# Tuning a nanobody against a Deinococcus GCN5-related N-acetyltransferase

The target is a GCN5-related N-acetyltransferase from Deinococcus sp. 14RED07, possibly just one domain of it. The site is a helical surface where hydrophobic and charged side chains sit together, and the binder is a 120-residue nanobody (VHH).

Target sequence: MTRFMEIDRENRSVEIGGTWLSRPLWGTGINPEAKFLMLRYAFETEAVIRVQIKSDARNLRSQRAIEALGAVREGVLRHQVILPDGFRRDSVYYSILAEEWPEVKRRLVTRISQGNHRPTPAPGP

Starting nanobody: QVQLQESGGGSVQAGGSLRLSCVASGSFPSPVIFDWYRQAPGKQRELVAGIFSSGTTNYGDFVKGRFTISRDNAKNTVYLQMDSLKPEDTAVYYCAAILLESPYRIGEYWGHGTQVTVSS

The predicted pose of the binder on its target:
Amino acid sequence: MTRFMEIDRENRSVEIGGTWLSRPLWGTGINPEAKFLMLRYAFETEAVIRVQIKSDARNLRSQRAIEALGAVREGVLRHQVILPDGFRRDSVYYSILAEEWPEVKRRLVTRISQGNHRPTPAPGP
Amino acid sequence: QVQLQESGGGSVQAGGSLRLSCVASGSFPSPVIFDWYRQAPGKQRELVAGIFSSGTTNYGDFVKGRFTISRDNAKNTVYLQMDSLKPEDTAVYYCAAILLESPYRIGEYWGHGTQVTVSS
Repeated sequence: MTRFMEIDRENRSVEIGGTWLSRPLWGTGINPEAKFLMLRYAFETEAVIRVQIKSDARNLRSQRAIEALGAVREGVLRHQVILPDGFRRDSVYYSILAEEWPEVKRRLVTRISQGNHRPTPAPGP
Repeated sequence: QVQLQESGGGSVQAGGSLRLSCVASGSFPSPVIFDWYRQAPGKQRELVAGIFSSGTTNYGDFVKGRFTISRDNAKNTVYLQMDSLKPEDTAVYYCAAILLESPYRIGEYWGHGTQVTVSS
């Protein structure tokens, strides 16, 4: 099952939530397998040329996780989102391009092979 | 080198069942991902199902609960149980595997395919 936030078929691009993408490589929620499936579907089935990702500018862990995939930082949209508590959130935008997907794919397969999606102590062989 | 060998294809009447198998030989390390794809004449190849070494699965939308992917990691074998088959499921079914061969290289391997024919 594939889930996307924003699909733009005319420009062959899609937006995937940065929190969703940033969480699971260190065992904190959505597993890296789900991220792999979503990105593979976007690039290899829908043949998009661009996946864009937004994240909270305060969330450095999310930003590091997105950057570790090989996504490129594009900028900050100030006060882009109003949170339920009224906080005016700045959003950092990243992108992955179709020509970058082979390397991003390799990084994801590496992390999946290491089994790093569990929150408990590091898995043995 | 990794070799993938599919089996279990054949002809069946609509509503029937088939079980496909694919054995990965020479795979060291074990595949991270096994996939089943299919290709009908005149159509693009499409993902049917995928399964990770963890057991996590995904399915193409057209499956609608009719197929089940599973794997036996000890035997490096992946299975596709296909129930409630329809004539639209007629296609060549391919096994594919993704392995991490080094920190800098993944291997993607494909079987030769097995024909599934569903008659009305």

Numbering runs sequentially along each chain and follows no antibody scheme. Nothing here comes from a binding experiment: every structure and outcome is computed.

At the start, the nanobody's three binding loops (CDR1, CDR2 and CDR3) cover target Phe36, Leu37, Val109 and Ile112, and make polar contacts with target Glu33, Arg40, Lys105 and Arg106. Each mutant is built from, and compared with, the best design so far, which I call the parent.

## CDR2 and its companion edits in CDR3

Given p.Asn58Ile, the model expects improved binding. Binder position 58, in CDR2, lies against target Leu37 both before and after the edit. A branched hydrocarbon is plausibly a better neighbour for leucine than a polar amide is, so the contact may improve without changing partners. This mutant becomes the parent.

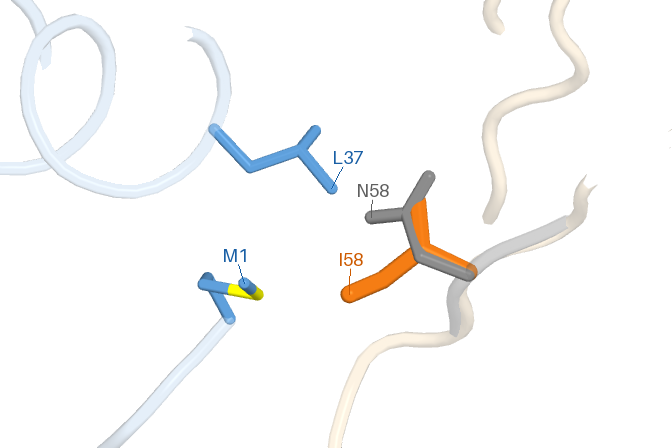
The p.Asn58Ile edit beside target Met1 and Leu37, with the old binder laid onto the new pose, the old side chain in gray, the new one in orange and target residues in blue. The close-ups each come from a single predicted structure, whose polar contacts are dashed; the text counts only contacts that most of the models share.

The triple edit p.Ser53Asp/p.Ile98Val/p.Ile106Thr in the binder is predicted to weaken binding. The nanobody docks differently: its residue 53 trades a glancing contact with target Asn116 for a salt bridge to Arg40. In CDR3, residue 98 moves from target Val109 to Glu33 and Ala34, while residue 106 leaves target Lys105, Arg106 and Val109 for Ala34 and Met38. No single edit can be blamed, but a new salt bridge evidently need not make up for a displaced loop. The parent stays.

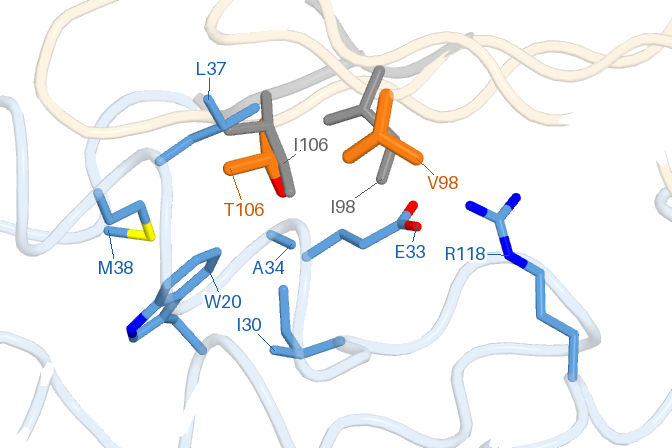
The p.Ile98Val/p.Ile106Thr edits with target Glu33, Ala34, Leu37 and Met38, with the old binder laid onto the new pose.

In the p.Thr56Ser/p.Ile58Phe/p.Arg105Pro mutant, predicted recognition of the target is far poorer than in the parent. The parent's Thr56 hydrogen-bonds to and rests against target Glu33, its Ile58 meets target Leu37, and its CDR3 Arg105 grazes target Arg106. The mutant cannot be placed reliably, so there are no new contacts to read. A lost methyl group, a bulkier ring or proline's backbone restriction could each matter, and none of these edits is kept.

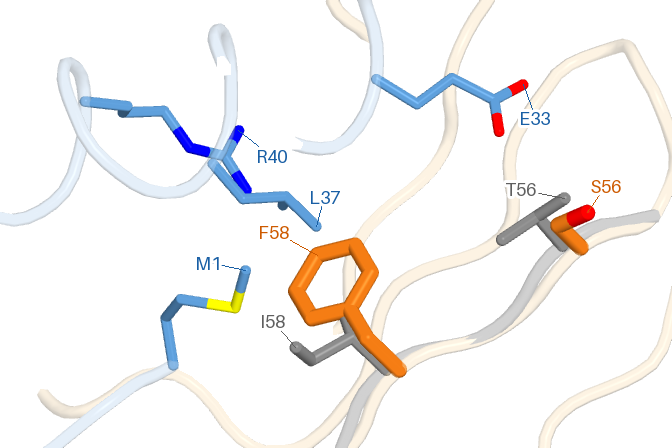
The p.Thr56Ser/p.Ile58Phe edits laid onto the parent's pose, near target Glu33, Leu37 and Arg40.

## The rim of the site in CDR1 and CDR3

Going by the model, the affinity of p.Ser30Asp seems far lower than the parent's. Binder Ser30, in CDR1, has no consistent partner on the target, and the mutant has no trustworthy docking geometry. The contacts do not explain this result, though an effect of the added charge on loop shape is conceivable.

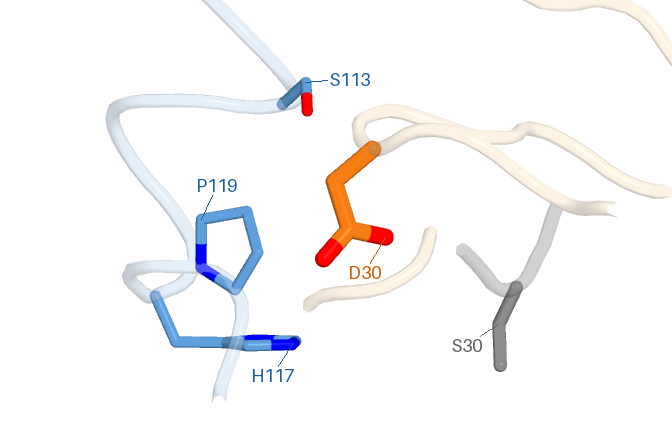
The p.Ser30Asp edit laid onto the parent's pose, with target Ser113, His117 and Pro119.

Compared with the parent, p.Arg105Gly is predicted to reduce affinity sharply. Binder Arg105 only brushes target Arg106, yet with glycine there the model finds no convincing complex. Since so little direct contact is at stake, my inference is that arginine helps maintain the conformation of CDR3, which the more flexible glycine would loosen.

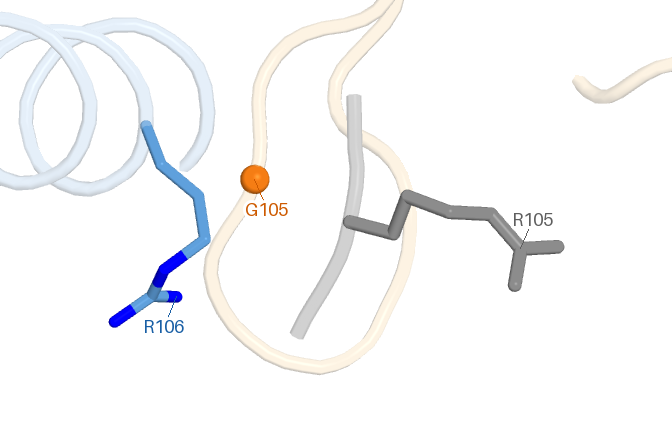
The binder's p.Arg105Gly edit laid onto the parent's pose, beside target Arg106.

With the parent as the baseline, p.Pro103Met greatly lowers computed affinity. Binder Pro103, in CDR3, makes a backbone hydrogen bond to target Arg106, whereas the mutant's placement is uncertain. Methionine has a backbone carbonyl too, so proline's value may lie in its ring holding the backbone in position. The parent still carries only p.Asn58Ile.

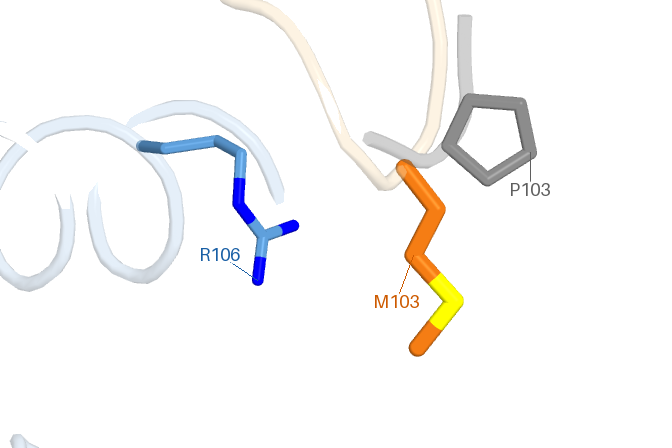
The p.Pro103Met edit laid onto the parent's pose, with target Arg106.

## The hydrophobic patch and the adjoining CDR3 contacts

Given p.Phe52Tyr, the model expects diminished binding. Binder Phe52, in CDR2, nestles among target Glu33, Phe36, Leu37 and Ile112. Tyrosine keeps the others but loses Leu37, while binder Ser53 gains a hydrogen bond to the backbone of target Ile112. The added hydroxyl probably makes the ring sit less well in this largely nonpolar spot, at a cost the new bond does not repay.

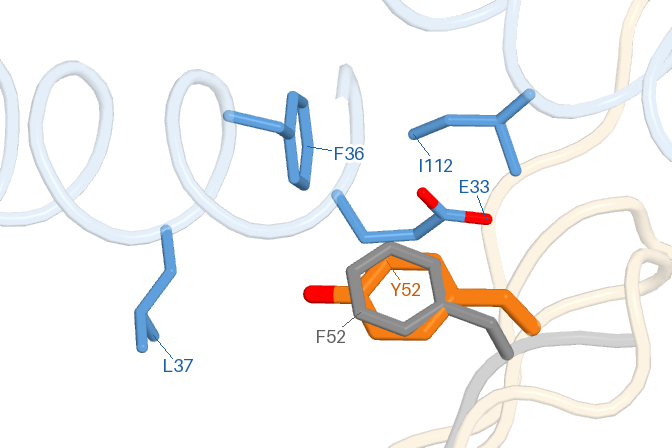
The p.Phe52Tyr edit among target Glu33, Phe36, Leu37 and Ile112.

The CDR3 edit p.Ile106Trp in the binder severely weakens modelled binding. Binder Ile106 fits against target Lys105, Arg106 and Val109, a sensible place for an aliphatic residue because lysine and arginine have long hydrocarbon stems. No dependable pose emerges with tryptophan, whose indole may simply be too large for the space.

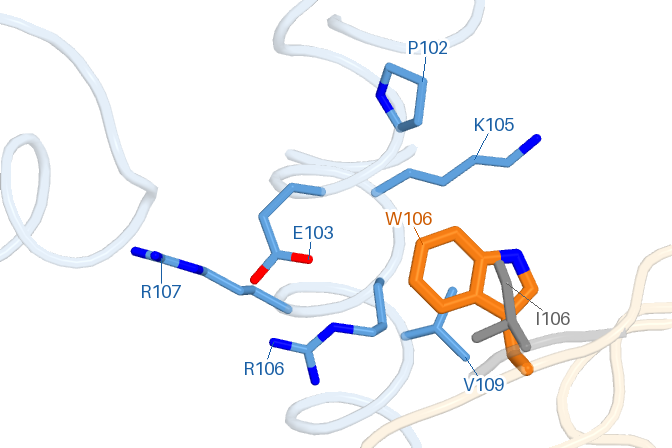
The p.Ile106Trp edit laid onto the parent's pose, with target residues including Lys105, Arg106 and Val109.

In the p.Pro103Asp mutant, computed recognition of the target is much poorer than in the parent. Aspartate might look like a natural partner for target Arg106, but the parent's hydrogen bond there uses the binder's backbone, and the mutant gives no credible complex. A nonpolar and an acidic replacement both fare badly, which suggests that proline's geometry is what counts. The parent is unchanged.

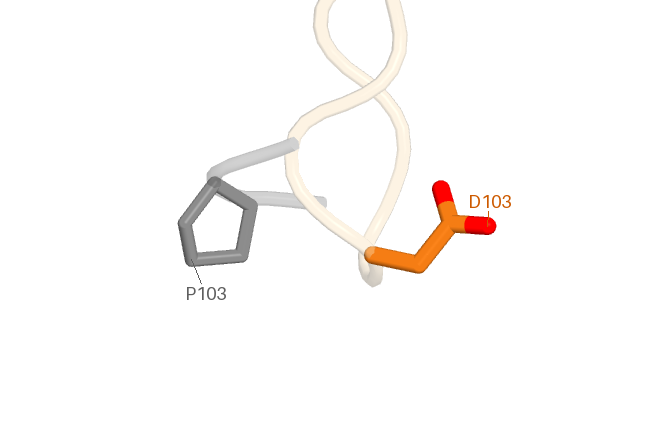
The p.Pro103Asp edit laid onto the parent's pose, with no target residue close enough to be drawn.

## The salt bridges and the loop periphery

The predicted affinity of p.Asp35Gln/p.Tyr104Glu/p.Glu108Tyr appears far lower than the parent's. In the parent, CDR1 Asp35 forms a salt bridge with target Arg40, and CDR3 Glu108 forms one with target Lys105 despite lying near the like-charged target Glu44. Binder Tyr104 just skims target Arg106. The mutant has no well-defined pose. Removing both bridging carboxylates is a likely cause, though this mutant cannot separate the edits.

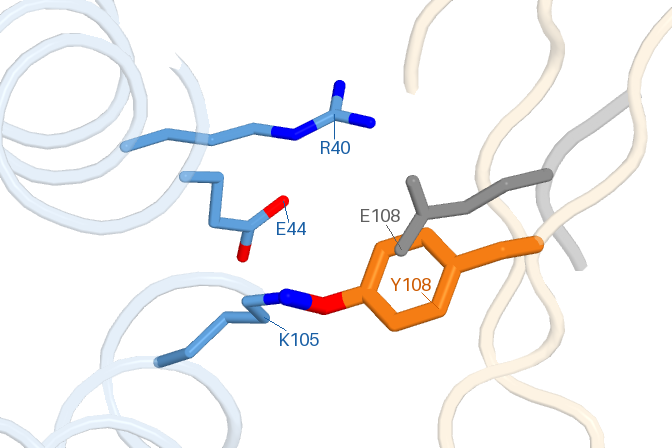
The p.Glu108Tyr edit with target Arg40, Glu44 and Lys105.

Relative to the parent, p.Asp35Tyr/p.Ser53Asn/p.Arg105Gly is predicted to reduce affinity a great deal. Binder Tyr35 lies against target Arg40 and hydrogen-bonds to it, replacing the aspartate's salt bridge. Binder residue 53 shifts its faint contact from target Asn116 to Ile112 and Ser113, and binder residue 105 still grazes target Arg106.

Elsewhere, binder Leu100 picks up target Val109 and binder Glu108 gains a bridge to target Arg40, but binder Pro103 loses its hydrogen bond to target Arg106. Because p.Arg105Gly is already very damaging alone, this says little about tyrosine at position 35. Neither of these triple mutants is carried forward.

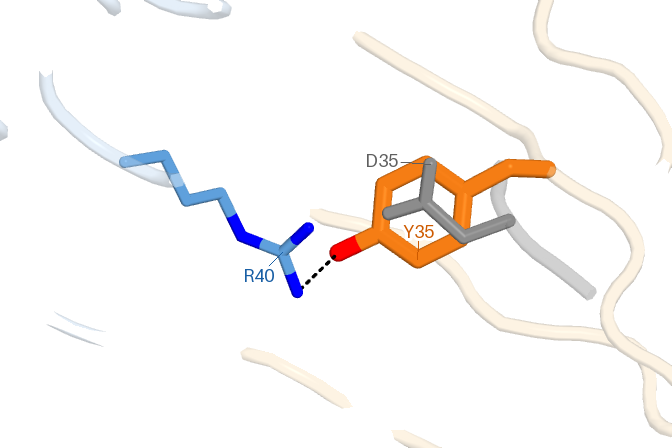
The p.Asp35Tyr edit beside target Arg40.

Taking the parent as the baseline, p.Pro29Phe/p.Ile58Asn/p.Tyr104Glu raises predicted affinity. The edited residues keep much the same surroundings: CDR1 position 29 has no lasting target contact as either residue, the restored Asn58 still meets target Leu37, and Glu104 skims target Arg106 as tyrosine does. The new contact is elsewhere, with binder Ile98 now reaching target Phe36.

Glutamate near an arginine could add some electrostatic attraction, and replacing a proline could let the loops settle differently, but both ideas are inferences. Nor does this show that asparagine beats isoleucine at position 58, since the isolated comparison points the other way. This mutant becomes the parent, with all three edits.

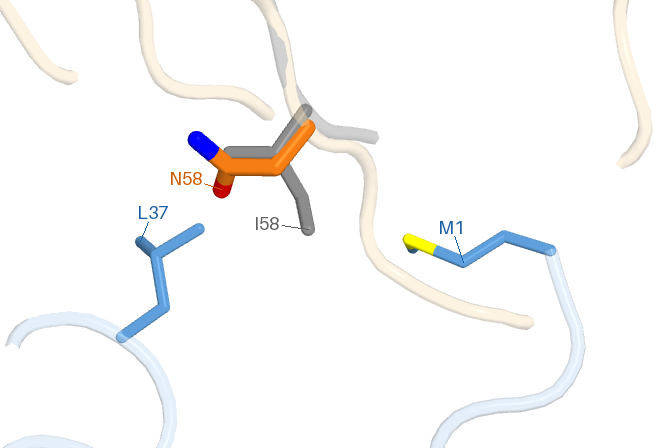
The p.Ile58Asn edit with target Met1 and Leu37.

## Around target Phe36, Val109 and Lys105

Given p.Phe52Lys, the model expects greatly diminished binding. The parent's Phe52 ring contacts target Glu33, Phe36, Leu37 and Ile112, while the lysine mutant cannot be docked with confidence. Lysine could in principle pair with that glutamate, but it would bring a charge into mostly hydrophobic surroundings. Together with the tyrosine result, this suggests a preference for a wholly nonpolar ring.

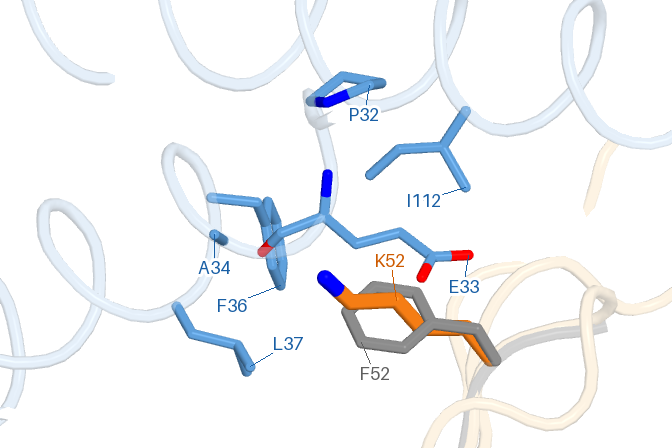
The p.Phe52Lys edit laid onto the parent's pose, with target residues including Glu33, Phe36, Leu37 and Ile112.

The combination p.Phe52Tyr/p.Glu104Phe/p.Ile106Pro in the binder is expected to weaken binding drastically. It alters the ring that sits by target Phe36 and Leu37, removes the acid near target Arg106, and puts proline where isoleucine lies along target Lys105, Arg106 and Val109. No reliable complex results. Tyrosine at position 52 is unfavorable alone in the earlier parent, and proline may also distort CDR3, but their shares are unknown.

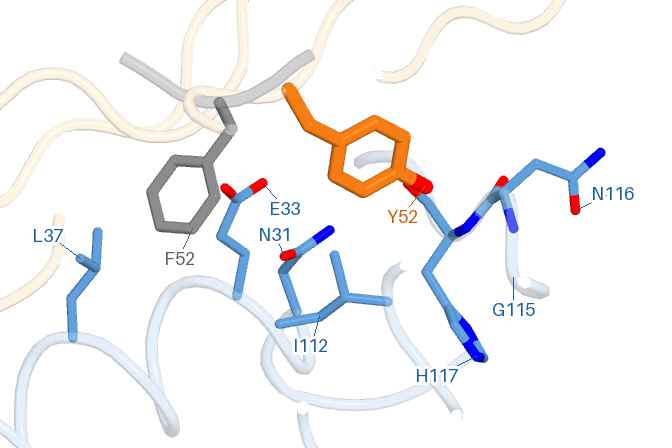
The p.Phe52Tyr edit with target residues including Glu33, Leu37, Ile112 and Asn116.

In the p.Ile98Gln mutant, modelled recognition falls far below the parent's. Binder Ile98 spans target Phe36 and Val109, whereas glutamine keeps only Val109 and the pose shifts. Binder Ile33 gains target Val109, and the binder's framework Leu47 gains target Arg40. Meanwhile CDR3 loses several contacts: its Leu100 leaves target Thr110, its Pro103 no longer bonds to target Arg106, and its Ile106 leaves target Lys105. A polar amide on this hydrophobic patch appears to unseat much of the loop.

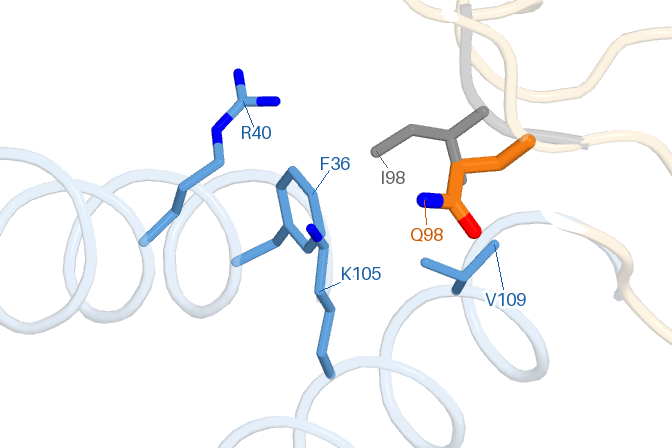
The p.Ile98Gln edit with target Phe36, Arg40, Lys105 and Val109.

The computed affinity of p.Val32Ile/p.Ile98Arg/p.Arg105Pro seems much lower than the parent's. In the parent, CDR1 Val32 sits against target Val109, Ile112 and Ser113, binder Ile98 covers target Phe36 and Val109, and binder Arg105 lightly touches target Arg106. The mutant's position is unresolved. A charge at position 98 is a reasonable suspect given the glutamine result, but crowding at 32 or a constrained backbone at 105 could contribute.

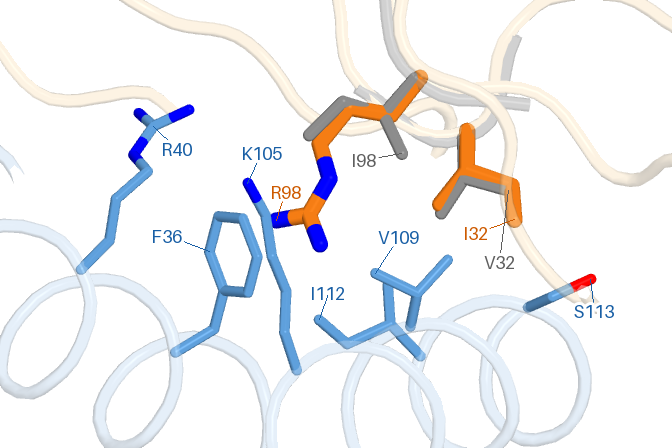
The p.Val32Ile/p.Ile98Arg edits laid onto the parent's pose, with target residues including Phe36, Val109, Ile112 and Ser113.

Compared with the parent, p.Glu108Ser is predicted to reduce affinity. The salt bridge from binder Glu108 to target Lys105 dwindles to a marginal contact with the short, neutral serine. Binder Leu100 also moves from target Thr110 to Ser113, and binder Pro103 loses its bond to target Arg106, so the bridge may help keep CDR3 in register. The parent is retained.

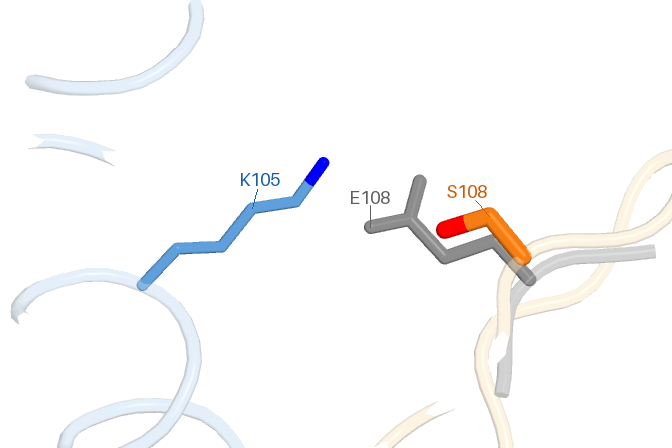
The p.Glu108Ser edit beside target Lys105.

## The interface as a whole

The best design overall is the p.Pro29Phe/p.Ile58Asn/p.Tyr104Glu mutant. Because position 58 returns to asparagine, it differs from the start only by p.Pro29Phe/p.Tyr104Glu. It is predicted to bind far better than the starting nanobody, and its interface is modelled with confidence.

Final nanobody: QVQLQESGGGSVQAGGSLRLSCVASGSFFSPVIFDWYRQAPGKQRELVAGIFSSGTTNYGDFVKGRFTISRDNAKNTVYLQMDSLKPEDTAVYYCAAILLESPERIGEYWGHGTQVTVSS

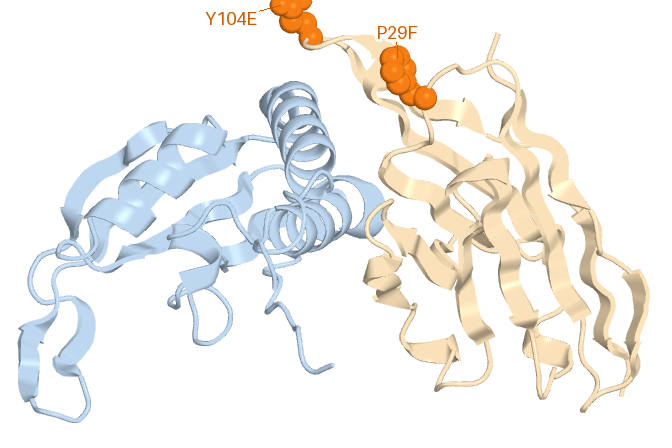
The whole final complex, with the target in pale blue, the binder in pale orange and the side chains changed by p.Pro29Phe/p.Tyr104Glu as orange spheres.

For this target, the predictions favor a nonpolar centre built from well-fitting side chains. That means phenylalanine at binder position 52 against target Phe36, Leu37 and Ile112, isoleucine at 98 across target Phe36 and Val109, and isoleucine at 106 along target Lys105, Arg106 and Val109. Binder Val32, Ile33 and Leu100 extend the packing, though none is tested alone. Position 58 accepts either asparagine or isoleucine beside target Leu37, with isoleucine ahead when compared directly.

Around that centre, the favored design has acids at binder positions 35 and 108 to meet target Arg40 and Lys105, with the evidence more direct for 108. Small hydroxyl side chains supply hydrogen bonds, from binder Ser54 and Thr56 to target Glu33 and from binder Ser53 to target Asn116. The predictions also favor keeping binder Pro103 and Arg105, probably for loop shape, and adding Phe29 and Glu104 as a pair, although neither makes much direct contact.

They argue against polar or charged groups at binder positions 52 and 98, a bulky ring at 106, loss of the acid at 108, glycine at 105 and aspartate at 30. The last two show that a residue with almost no target contact is not necessarily free to change.